Researcher: A lone histidine sits on a loop at the binding site of our target, a bacterial HEPN domain-containing protein.

The target sequence is: MANKQNAIEWLKKGYHDLSSARLLYAADHYTDTIANDLQQAIEKILKSFLAYENREIKRTHNLIEIYELVTSHIQIEEHHVRILAIATAYHAKDRYPGPVDLPPKEQVKEVLDFGEALFSKVCGILDVDEKEII

The starting design, a three-helix minibinder, is: DEEREEKREEILEFMRRAKDRIQDASDKGGFTSEDSREILLMIANGYEYLSEYISDDEDLFDELEDILAEYDAAQ

Folding the sequences together gives this model.
């Protein structure tokens, strides 16, 4: 049974994270913070399909694992699937202070652009008007 | 601790499987969609385990990034 409203709730939360990443990127902010927002955004956008189906939503941050659960709804081009692997690493790179380098700004831009396109595509697939979320 | 070392071993296994699969696909002349999916899943599993259990190990992060670059170059 489809639950469009449940999906919209997840897309709204995903959009908040995406909008945060967009603003912070434009402000030339620290890329580890931007990257964390991007992982959260993509995670919630993909999980909107699980919410749409009223399925249990796993507490995983592995974006490829989530994508594999929703391939019946969306097909991401193979050359972009690697972006999900990259973004999976974003979740906790700044969880502990240490010597791990900040994500490169050009990589973060690539993931941001992917996230923007993903949001629009998912809204289209679920027949959700982006203007009602934004 | 024991959990940290156990997870380190699992990450190394994900890395080994990803590298082996990259090599096997290259040897047979190309990547199927299943090859790509499995390689990227192993890399993502490695990233998730590093992030959750060993987030201060820059060398392992660098190794995973090298494997991802190897995947990109080989496909």
């Amino acid at each position: 049974m489809a639950n469009k409203q449940n999906a919209i709730e997840w897309l709204k939360k995903g959009y908040h994270d995406l909008s945060s990443a967009r603003l912070l990127y434009a402000a030339d902010h620290y890329t580890d913070t931007i990257a964390n927002d991007l992982q959260q955004a993509i995670e919630k956008i993909l999980k909107s399909f699980l919410a749409y189906e009223n399925r249990e939503i796993k507490r995983t941050h592995n974006l490829i694992e989530i994508y594999e659960l929703v391939t019946s709804h969306i097909q991401i081009e193979e050359h972009h699937v690697r972006i999900l692997a990259i973004a999976t690493a974003y979740h906790a790179k700044d969880r502990y202070p240490g010597p791990v380098d900040l994500p490169p700004k050009e990589q973060v831009k690539e993931v941001l652009d992917f996230g923007e396109a993903l949001f629009s595509k998912v809204c289209g697939i679920l027949d959700v008007d982006e203007k009602e979320i934004i | 601790d024991e959990e940290r070392e156990e997870k380190r071993e699992e990450i190394l296994e994900f890395m080994r499987r990803a590298k082996d699969r990259i090599q096997d696909a290259s040897d047979k002349g190309g990547f199927t969609s299943e090859d790509s999916r499995e390689i990227l899943l192993m890399i993502a599993n490695g990233y998730e385990y590093l992030s959750e259990y060993i987030s201060d190990d820059e060398d392992l992060f660098d190794e995973l990034e090298d494997i991802l670059a190897e995947y990109d170059a080989a496909q």

Modeller: Every structure and binding effect we discuss is inferred by computation, not measured. Substituted residues always belong to the binder, and the partners they touch to the target.

Researcher: The first trial combines L41P in helix 2 with E58A and D72S in helix 3. L41 rests on the target's I64, E58 lies against P99 and V100 near the like-charged D101, and D72 forms a salt bridge with R82. Characterise the outcome.

Modeller: Impaired binding is predicted, so the starting design remains the current lead. The variant has no reliable placement. Proline probably disturbs helix 2, though removing the salt-bridging acid may also matter.

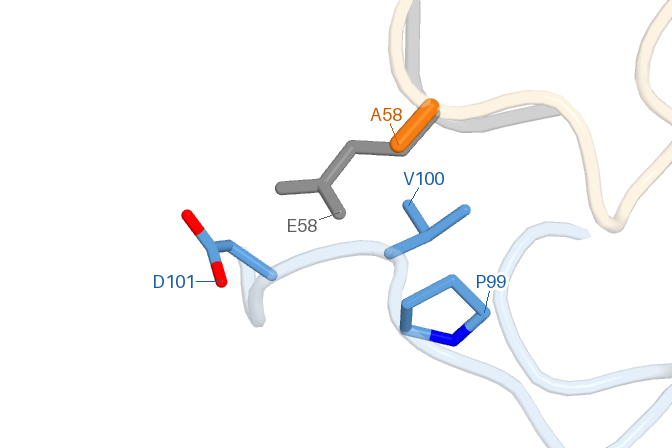
E58A, overlaid on the earlier pose near target P99, V100 and D101, with the old side chain gray, the new one orange and target residues blue. Here and below, any dashes link polar atoms that lie close in one sampled model; a bond that most other predictions lack is treated as absent in the text.

Researcher: Give me a call on Y47I with F61L: keep, cut, or indifferent? Y47 in helix 2 covers the target's A85 and A89; F61 in helix 3 has no steady partner.

Modeller: Cut; predicted binding worsens. No dependable pose emerges. Isoleucine may lack the ring's reach over those small alanines, but neither substitution is isolated here.

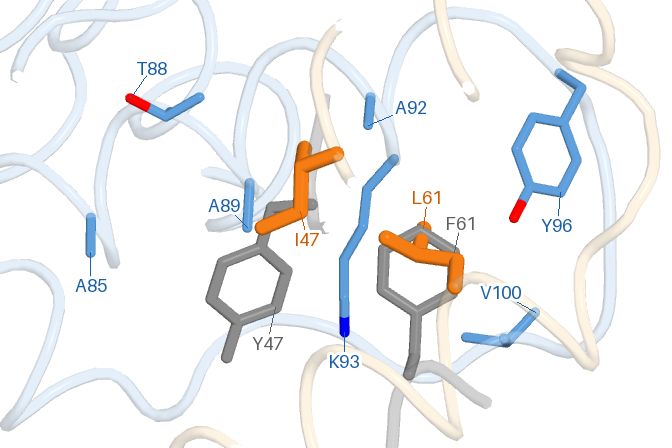
Y47I and F61L beside target A85, A89, A92 and K93.

Researcher: Does F61L with L68R leave affinity intact? L68, also in helix 3, touches the target's I86.

Modeller: Yes, predicted affinity is about the same, and neither is adopted. In a shifted pose, R68 still touches I86 but approaches the positive K93, which L61 grazes. Arginine's hydrocarbon stem may stand in for leucine. Tolerance of F61L here points to Y47I in the previous trial.

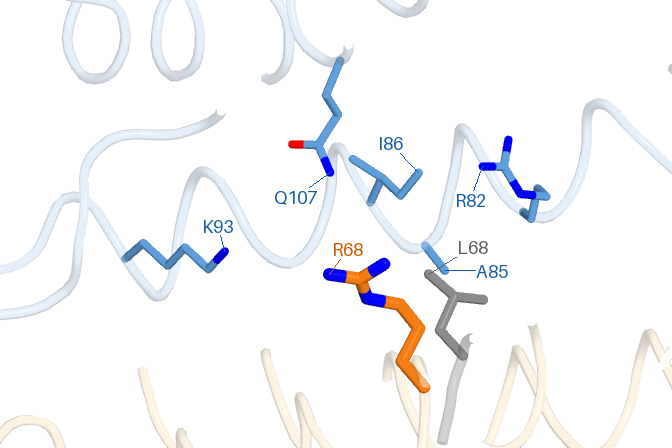
L68R among target R82, A85, I86 and K93.

Researcher: Would L68F alone, replacing that same leucine on I86, hurt how the binder sticks?

Modeller: No, it is predicted to help greatly, and it becomes the current lead. F68 spans the target's R82, A85 and I86. The pose shifts: binder L40 gains A85 as A44 and Y47 lose it, Y47 reaches A92, and E48 meets the histidine, H61. The broad ring probably covers this helical surface more fully than leucine.

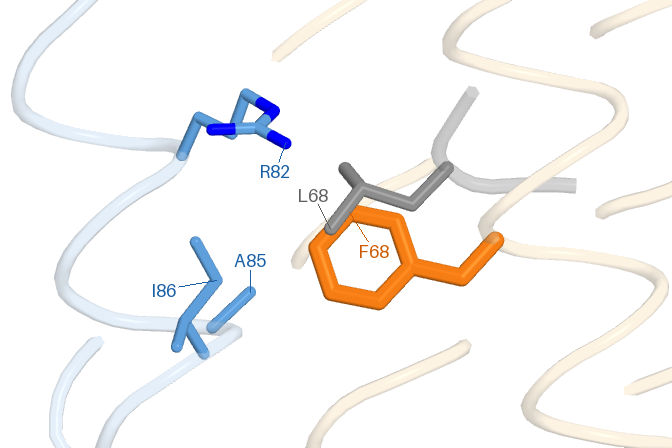
L68F with target R82, A85 and I86.

Researcher: Characterise R37F with S51G, both in helix 2. R37 lies against the target's E68 in a salt bridge, and S51 touches A92.

Modeller: Improved binding in the model, so both join the current lead. F37 contacts I64, Y67 and E68, the G51 backbone hydrogen-bonds to R95, and binder F61 gains K93. Wider nonpolar contact may outweigh an exposed salt bridge, but either substitution could be responsible.

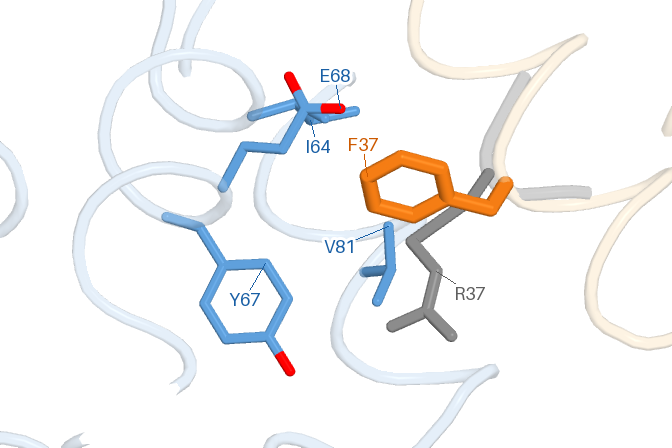
R37F beside target I64, Y67, E68 and V81.

Researcher: What is your call on A44P with D72W? A44 in helix 2 nestles against the target's I64 and T88, while D72 pairs with R82.

Modeller: Cut; predicted binding worsens sharply, and the binder's position becomes uncertain. Proline removes a backbone hydrogen bond mid-helix and tryptophan cannot form the charge pair, so both are plausible causes.

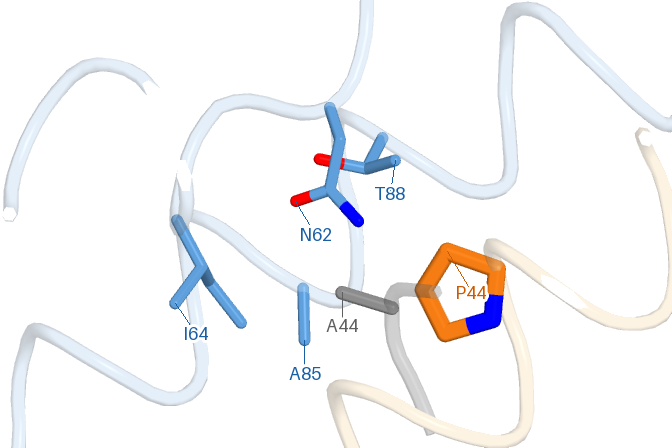
A44P near target N62, I64, A85 and T88.

Researcher: E48 in helix 2 hydrogen-bonds to the target's T60 and the H61 backbone, and leans on H61 and N62. Does E48D leave affinity intact?

Modeller: Yes, modelled affinity holds, and the current lead stands. The shorter D48 retains only N62 and sits near the target's negative E65. Those hydrogen bonds apparently add little, perhaps because water competes for them.

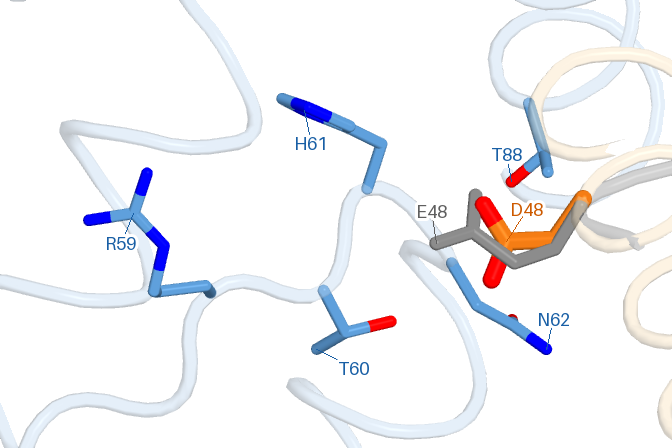
E48D beside target T60, H61 and N62.

Researcher: Would S36I and E52D in helix 2, plus L64I in helix 3, hurt? Only E52 has a steady partner, its salt bridge to the target's R95.

Modeller: Yes, they're predicted to hurt badly, leaving no trustworthy pose. Aspartate may fall short of R95, or the branched isoleucine at 64 may disturb the binder's own packing.

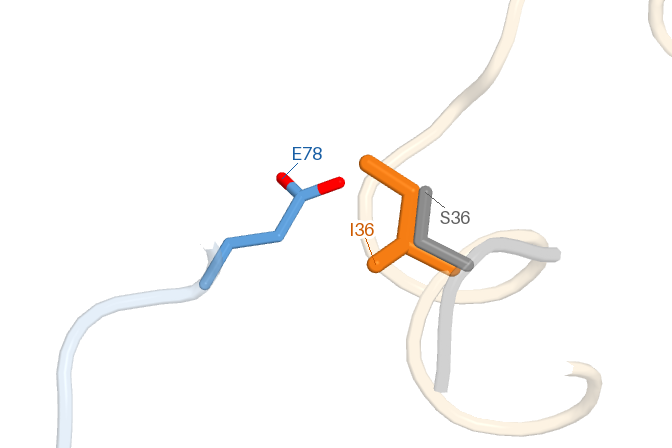
S36I, overlaid on the earlier pose near target E78.

Researcher: Characterise F14Y in helix 1 with E48D and L50F in helix 2. E48 holds the target's histidine loop; F14 and L50 make no lasting target contact.

Modeller: Severely impaired binding is predicted. D48 behaves as before, Y14 stays off the target, F50 brushes A92, and binder F61 loses A92. Since E48D alone is tolerated, the larger side chains may be distorting the helical bundle.

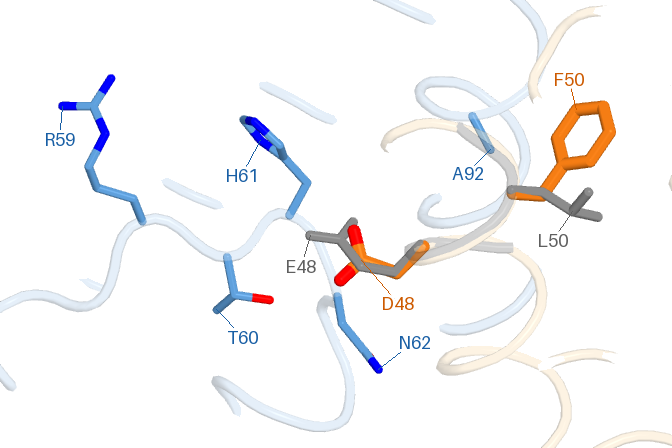
E48D and L50F with target T60, H61, N62 and A92.

Researcher: Keep, cut, or indifferent on E65D with F68Q? The binder's E65, in helix 3, lies along the target's K93 in a salt bridge; F68 covers R82, A85 and I86.

Modeller: Cut; computed binding worsens. D65 preserves the salt bridge, but Q68 only skims the ring's former partners. Lost nonpolar packing is the likelier cause.

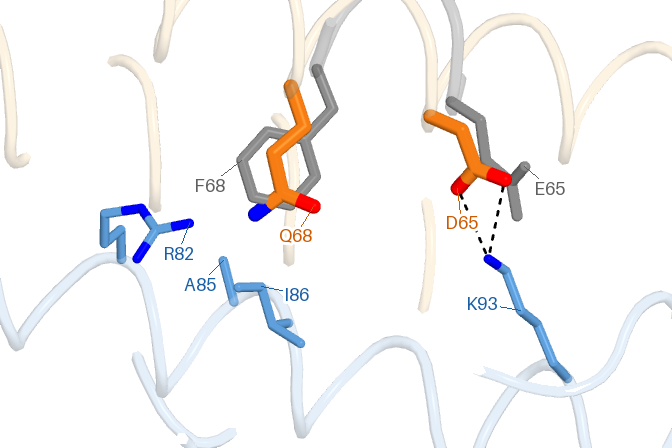
F68Q and E65D against target R82, A85, I86 and K93.

Researcher: Does affinity survive E58P? E58 currently rests on the target's P99.

Modeller: Yes, predicted affinity is essentially unchanged, so E58 stays. P58 touches Y96 instead. Proline is probably tolerated because this position lies at the start of helix 3.

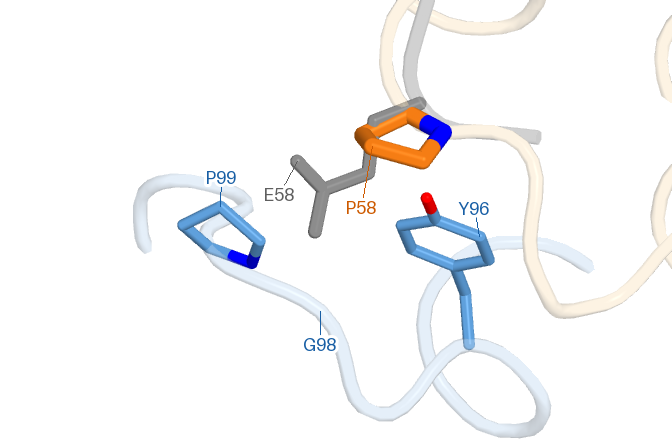
E58P near target Y96, G98 and P99.

Researcher: Would A44I, Y47I and E48D together hurt? A44 touches the target's I64 and T88, Y47 touches A89, and E48 holds the histidine loop.

Modeller: Yes, a large loss is predicted, with no convincing bound arrangement. Isoleucine may crowd the space alanine fits, while Y47I again removes the ring.

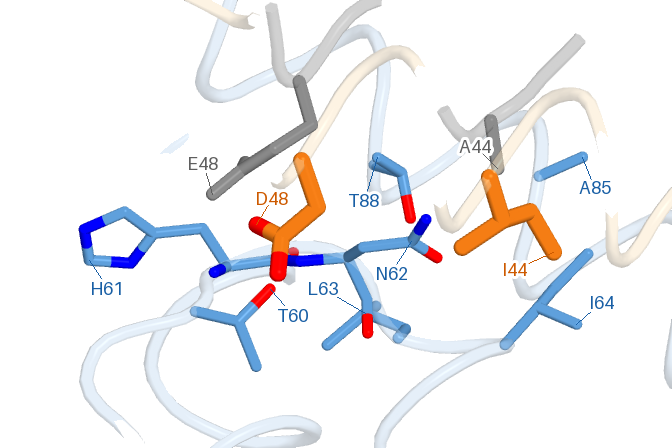
E48D and A44I, overlaid on the earlier pose near target H61, N62, I64 and T88.

Researcher: Characterise S26V, in helix 1, with S36I and E48D. Neither serine has a steady partner, and E48 has its usual loop contacts.

Modeller: Unchanged binding, by prediction, so none is carried forward. V26 stays clear of the target, I36 grazes E78, and D48 again keeps N62. This suggests S36I is not the main problem when combined with E52D and L64I.

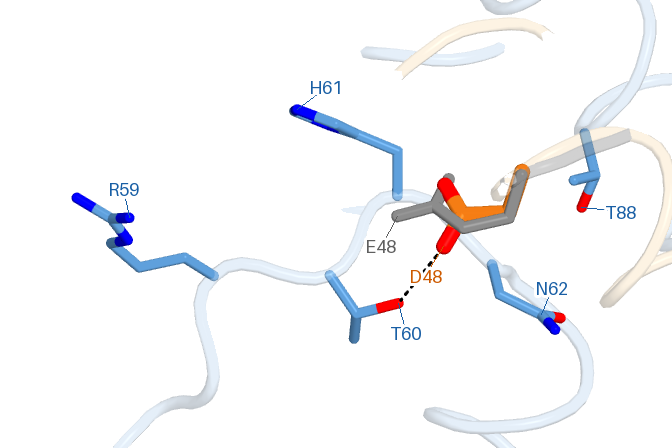
E48D with target R59, T60, H61 and N62.

Researcher: Give me a call on S36E, E52R and F68Q. S36 has no regular contact, E52 pairs with the target's R95, and F68 covers R82, A85 and I86.

Modeller: Cut; modelled binding is far worse, and the pose is unresolved. Beyond losing the ring, the variant may suffer repulsion between E36 and the target's E78, and between R52 and the target's R95.

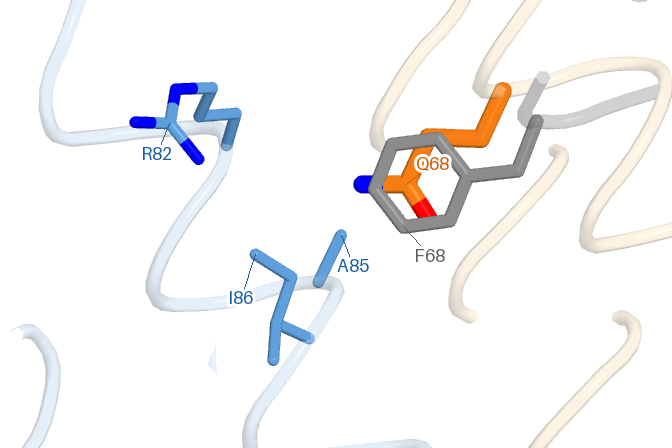
F68Q beside target R82, A85 and I86.

Researcher: Do F37V, N45V and Y47V, all in helix 2, leave affinity intact? F37 touches the target's I64, Y67 and E68, N45 hydrogen-bonds to N62, and Y47 touches A89.

Modeller: No, predicted affinity drops steeply, and the binder cannot be placed reliably. The valines remove rings and a polar group, and may weaken the helix too.

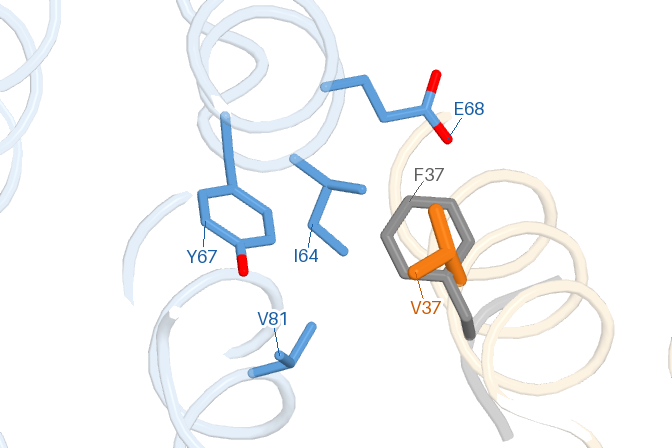
F37V among target I64, Y67, E68 and V81.

Researcher: Would M42L, N45S and E65D hurt? M42 in helix 2 has no steady partner, N45 bonds to the target's N62, and binder E65 pairs with K93.

Modeller: No, they're expected to help, and all enter the current lead. S45 keeps the N62 bond, D65 keeps the salt bridge, and L42 stays off the target, while binder E48 loses its T60 bond. These contacts don't explain the gain.

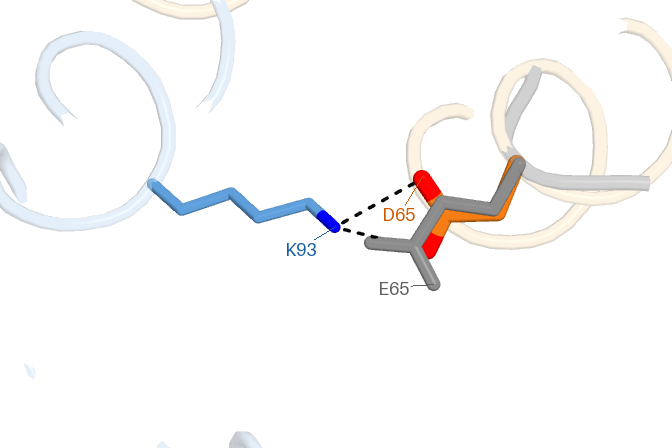
E65D with target K93.

Researcher: Characterise K19R with S36I. K19 in helix 1 has no stable target contact, while S36 now touches and hydrogen-bonds to the target's E78.

Modeller: Little change in predicted binding, so the current lead stands. R19 finds no partner, and I36 rests against E78 without the hydrogen bond, which seems dispensable.

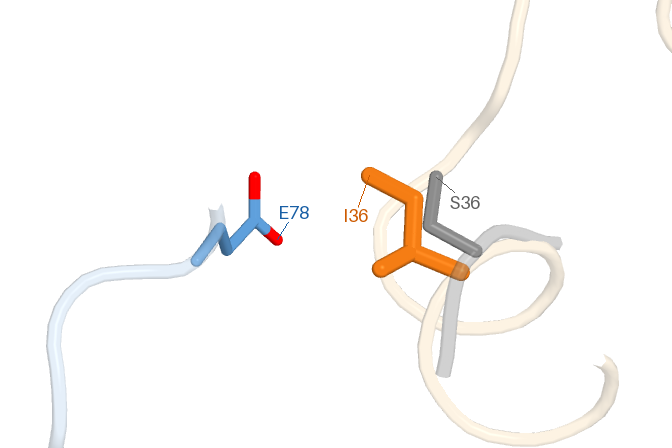
S36I beside target E78.

Researcher: Your call on L40V with S55Y? L40 in helix 2 sits against the target's V81 and R82; S55, in the following loop, brushes R95 and Y96.

Modeller: Cut; predicted binding worsens greatly. V40 touches I64 instead, Y55 settles on Y96, and binder E48 trades its H61 packing for a T60 bond, nearing the target's E65. Valine may be too short for leucine's patch, though the added tyrosine could also displace the binder.

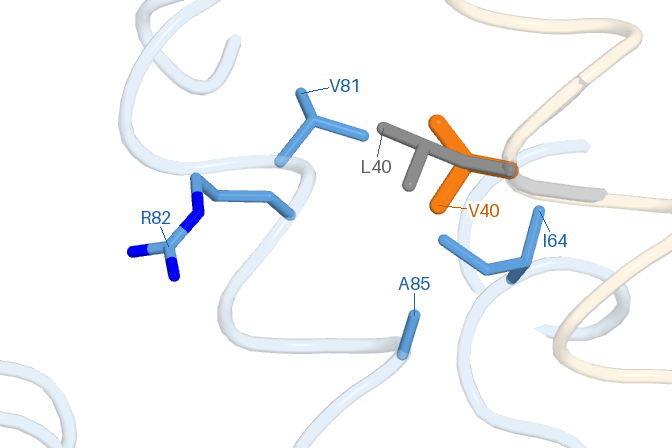
L40V with target I64, V81, R82 and A85.

Researcher: Do S33A, E52L and D65F leave affinity intact? S33 in helix 2 hydrogen-bonds to the target's E78, while E52 and D65 form salt bridges with R95 and K93.

Modeller: No, computed affinity falls a long way. A33 still touches E78, but L52 and F65 have no steady partners. The lost salt bridges probably outweigh binder E48's added bonds to T60 and the N62 backbone.

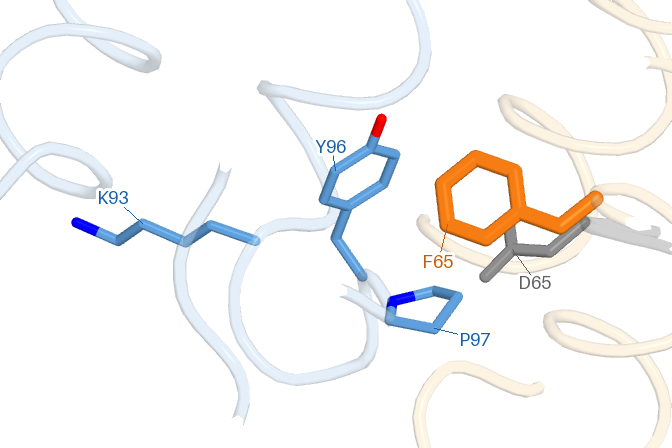
D65F near target K93, Y96 and P97.

Researcher: Which design is best overall?

Modeller: The current lead, carrying R37F, M42L, N45S, S51G, E65D and L68F. It is predicted to bind far better than the start, with a confidently modelled interface.

Its sequence is: DEEREEKREEILEFMRRAKDRIQDASDKGGFTSEDSFEILLLIASGYEYLGEYISDDEDLFDELDDIFAEYDAAQ

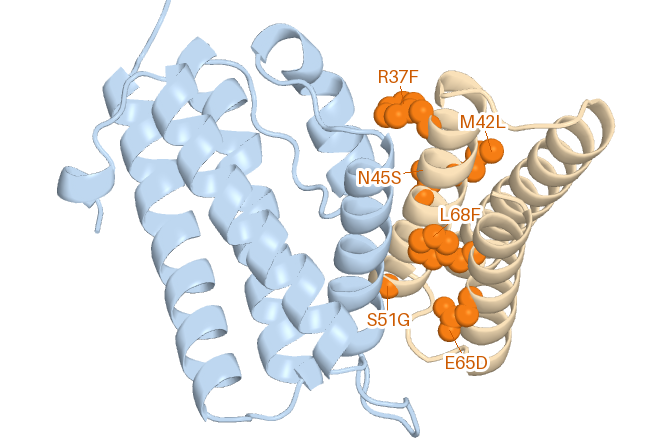
The final complex, with the target pale blue, the binder pale orange and side chains that differ from the start as orange spheres.

Researcher: What does this target want from a binder?

Modeller: The predictions favor broad nonpolar coverage of its helices. The clearest case is phenylalanine at binder position 68, over the target's R82, A85 and I86. Combined substitutions also support a ring at 37 against I64 and Y67, leucine at 40 against V81 and R82, a small alanine at 44 by I64 and T88, and tyrosine at 47 over A89.

Around that core, they favor acids at binder positions 52, 65 and 72, facing the target's R95, K93 and R82. Serine at 45 bonding to N62 and glycine at 51 beside R95 also fit, though none of these is tested alone. Position 58 tolerates proline, 48 a shorter acid, and 36 isoleucine.

The predictions argue against proline within helix 2, smaller replacements for the interface rings, extra bulk at 44 or 50, and removing or reversing the charges that meet the target's basic residues.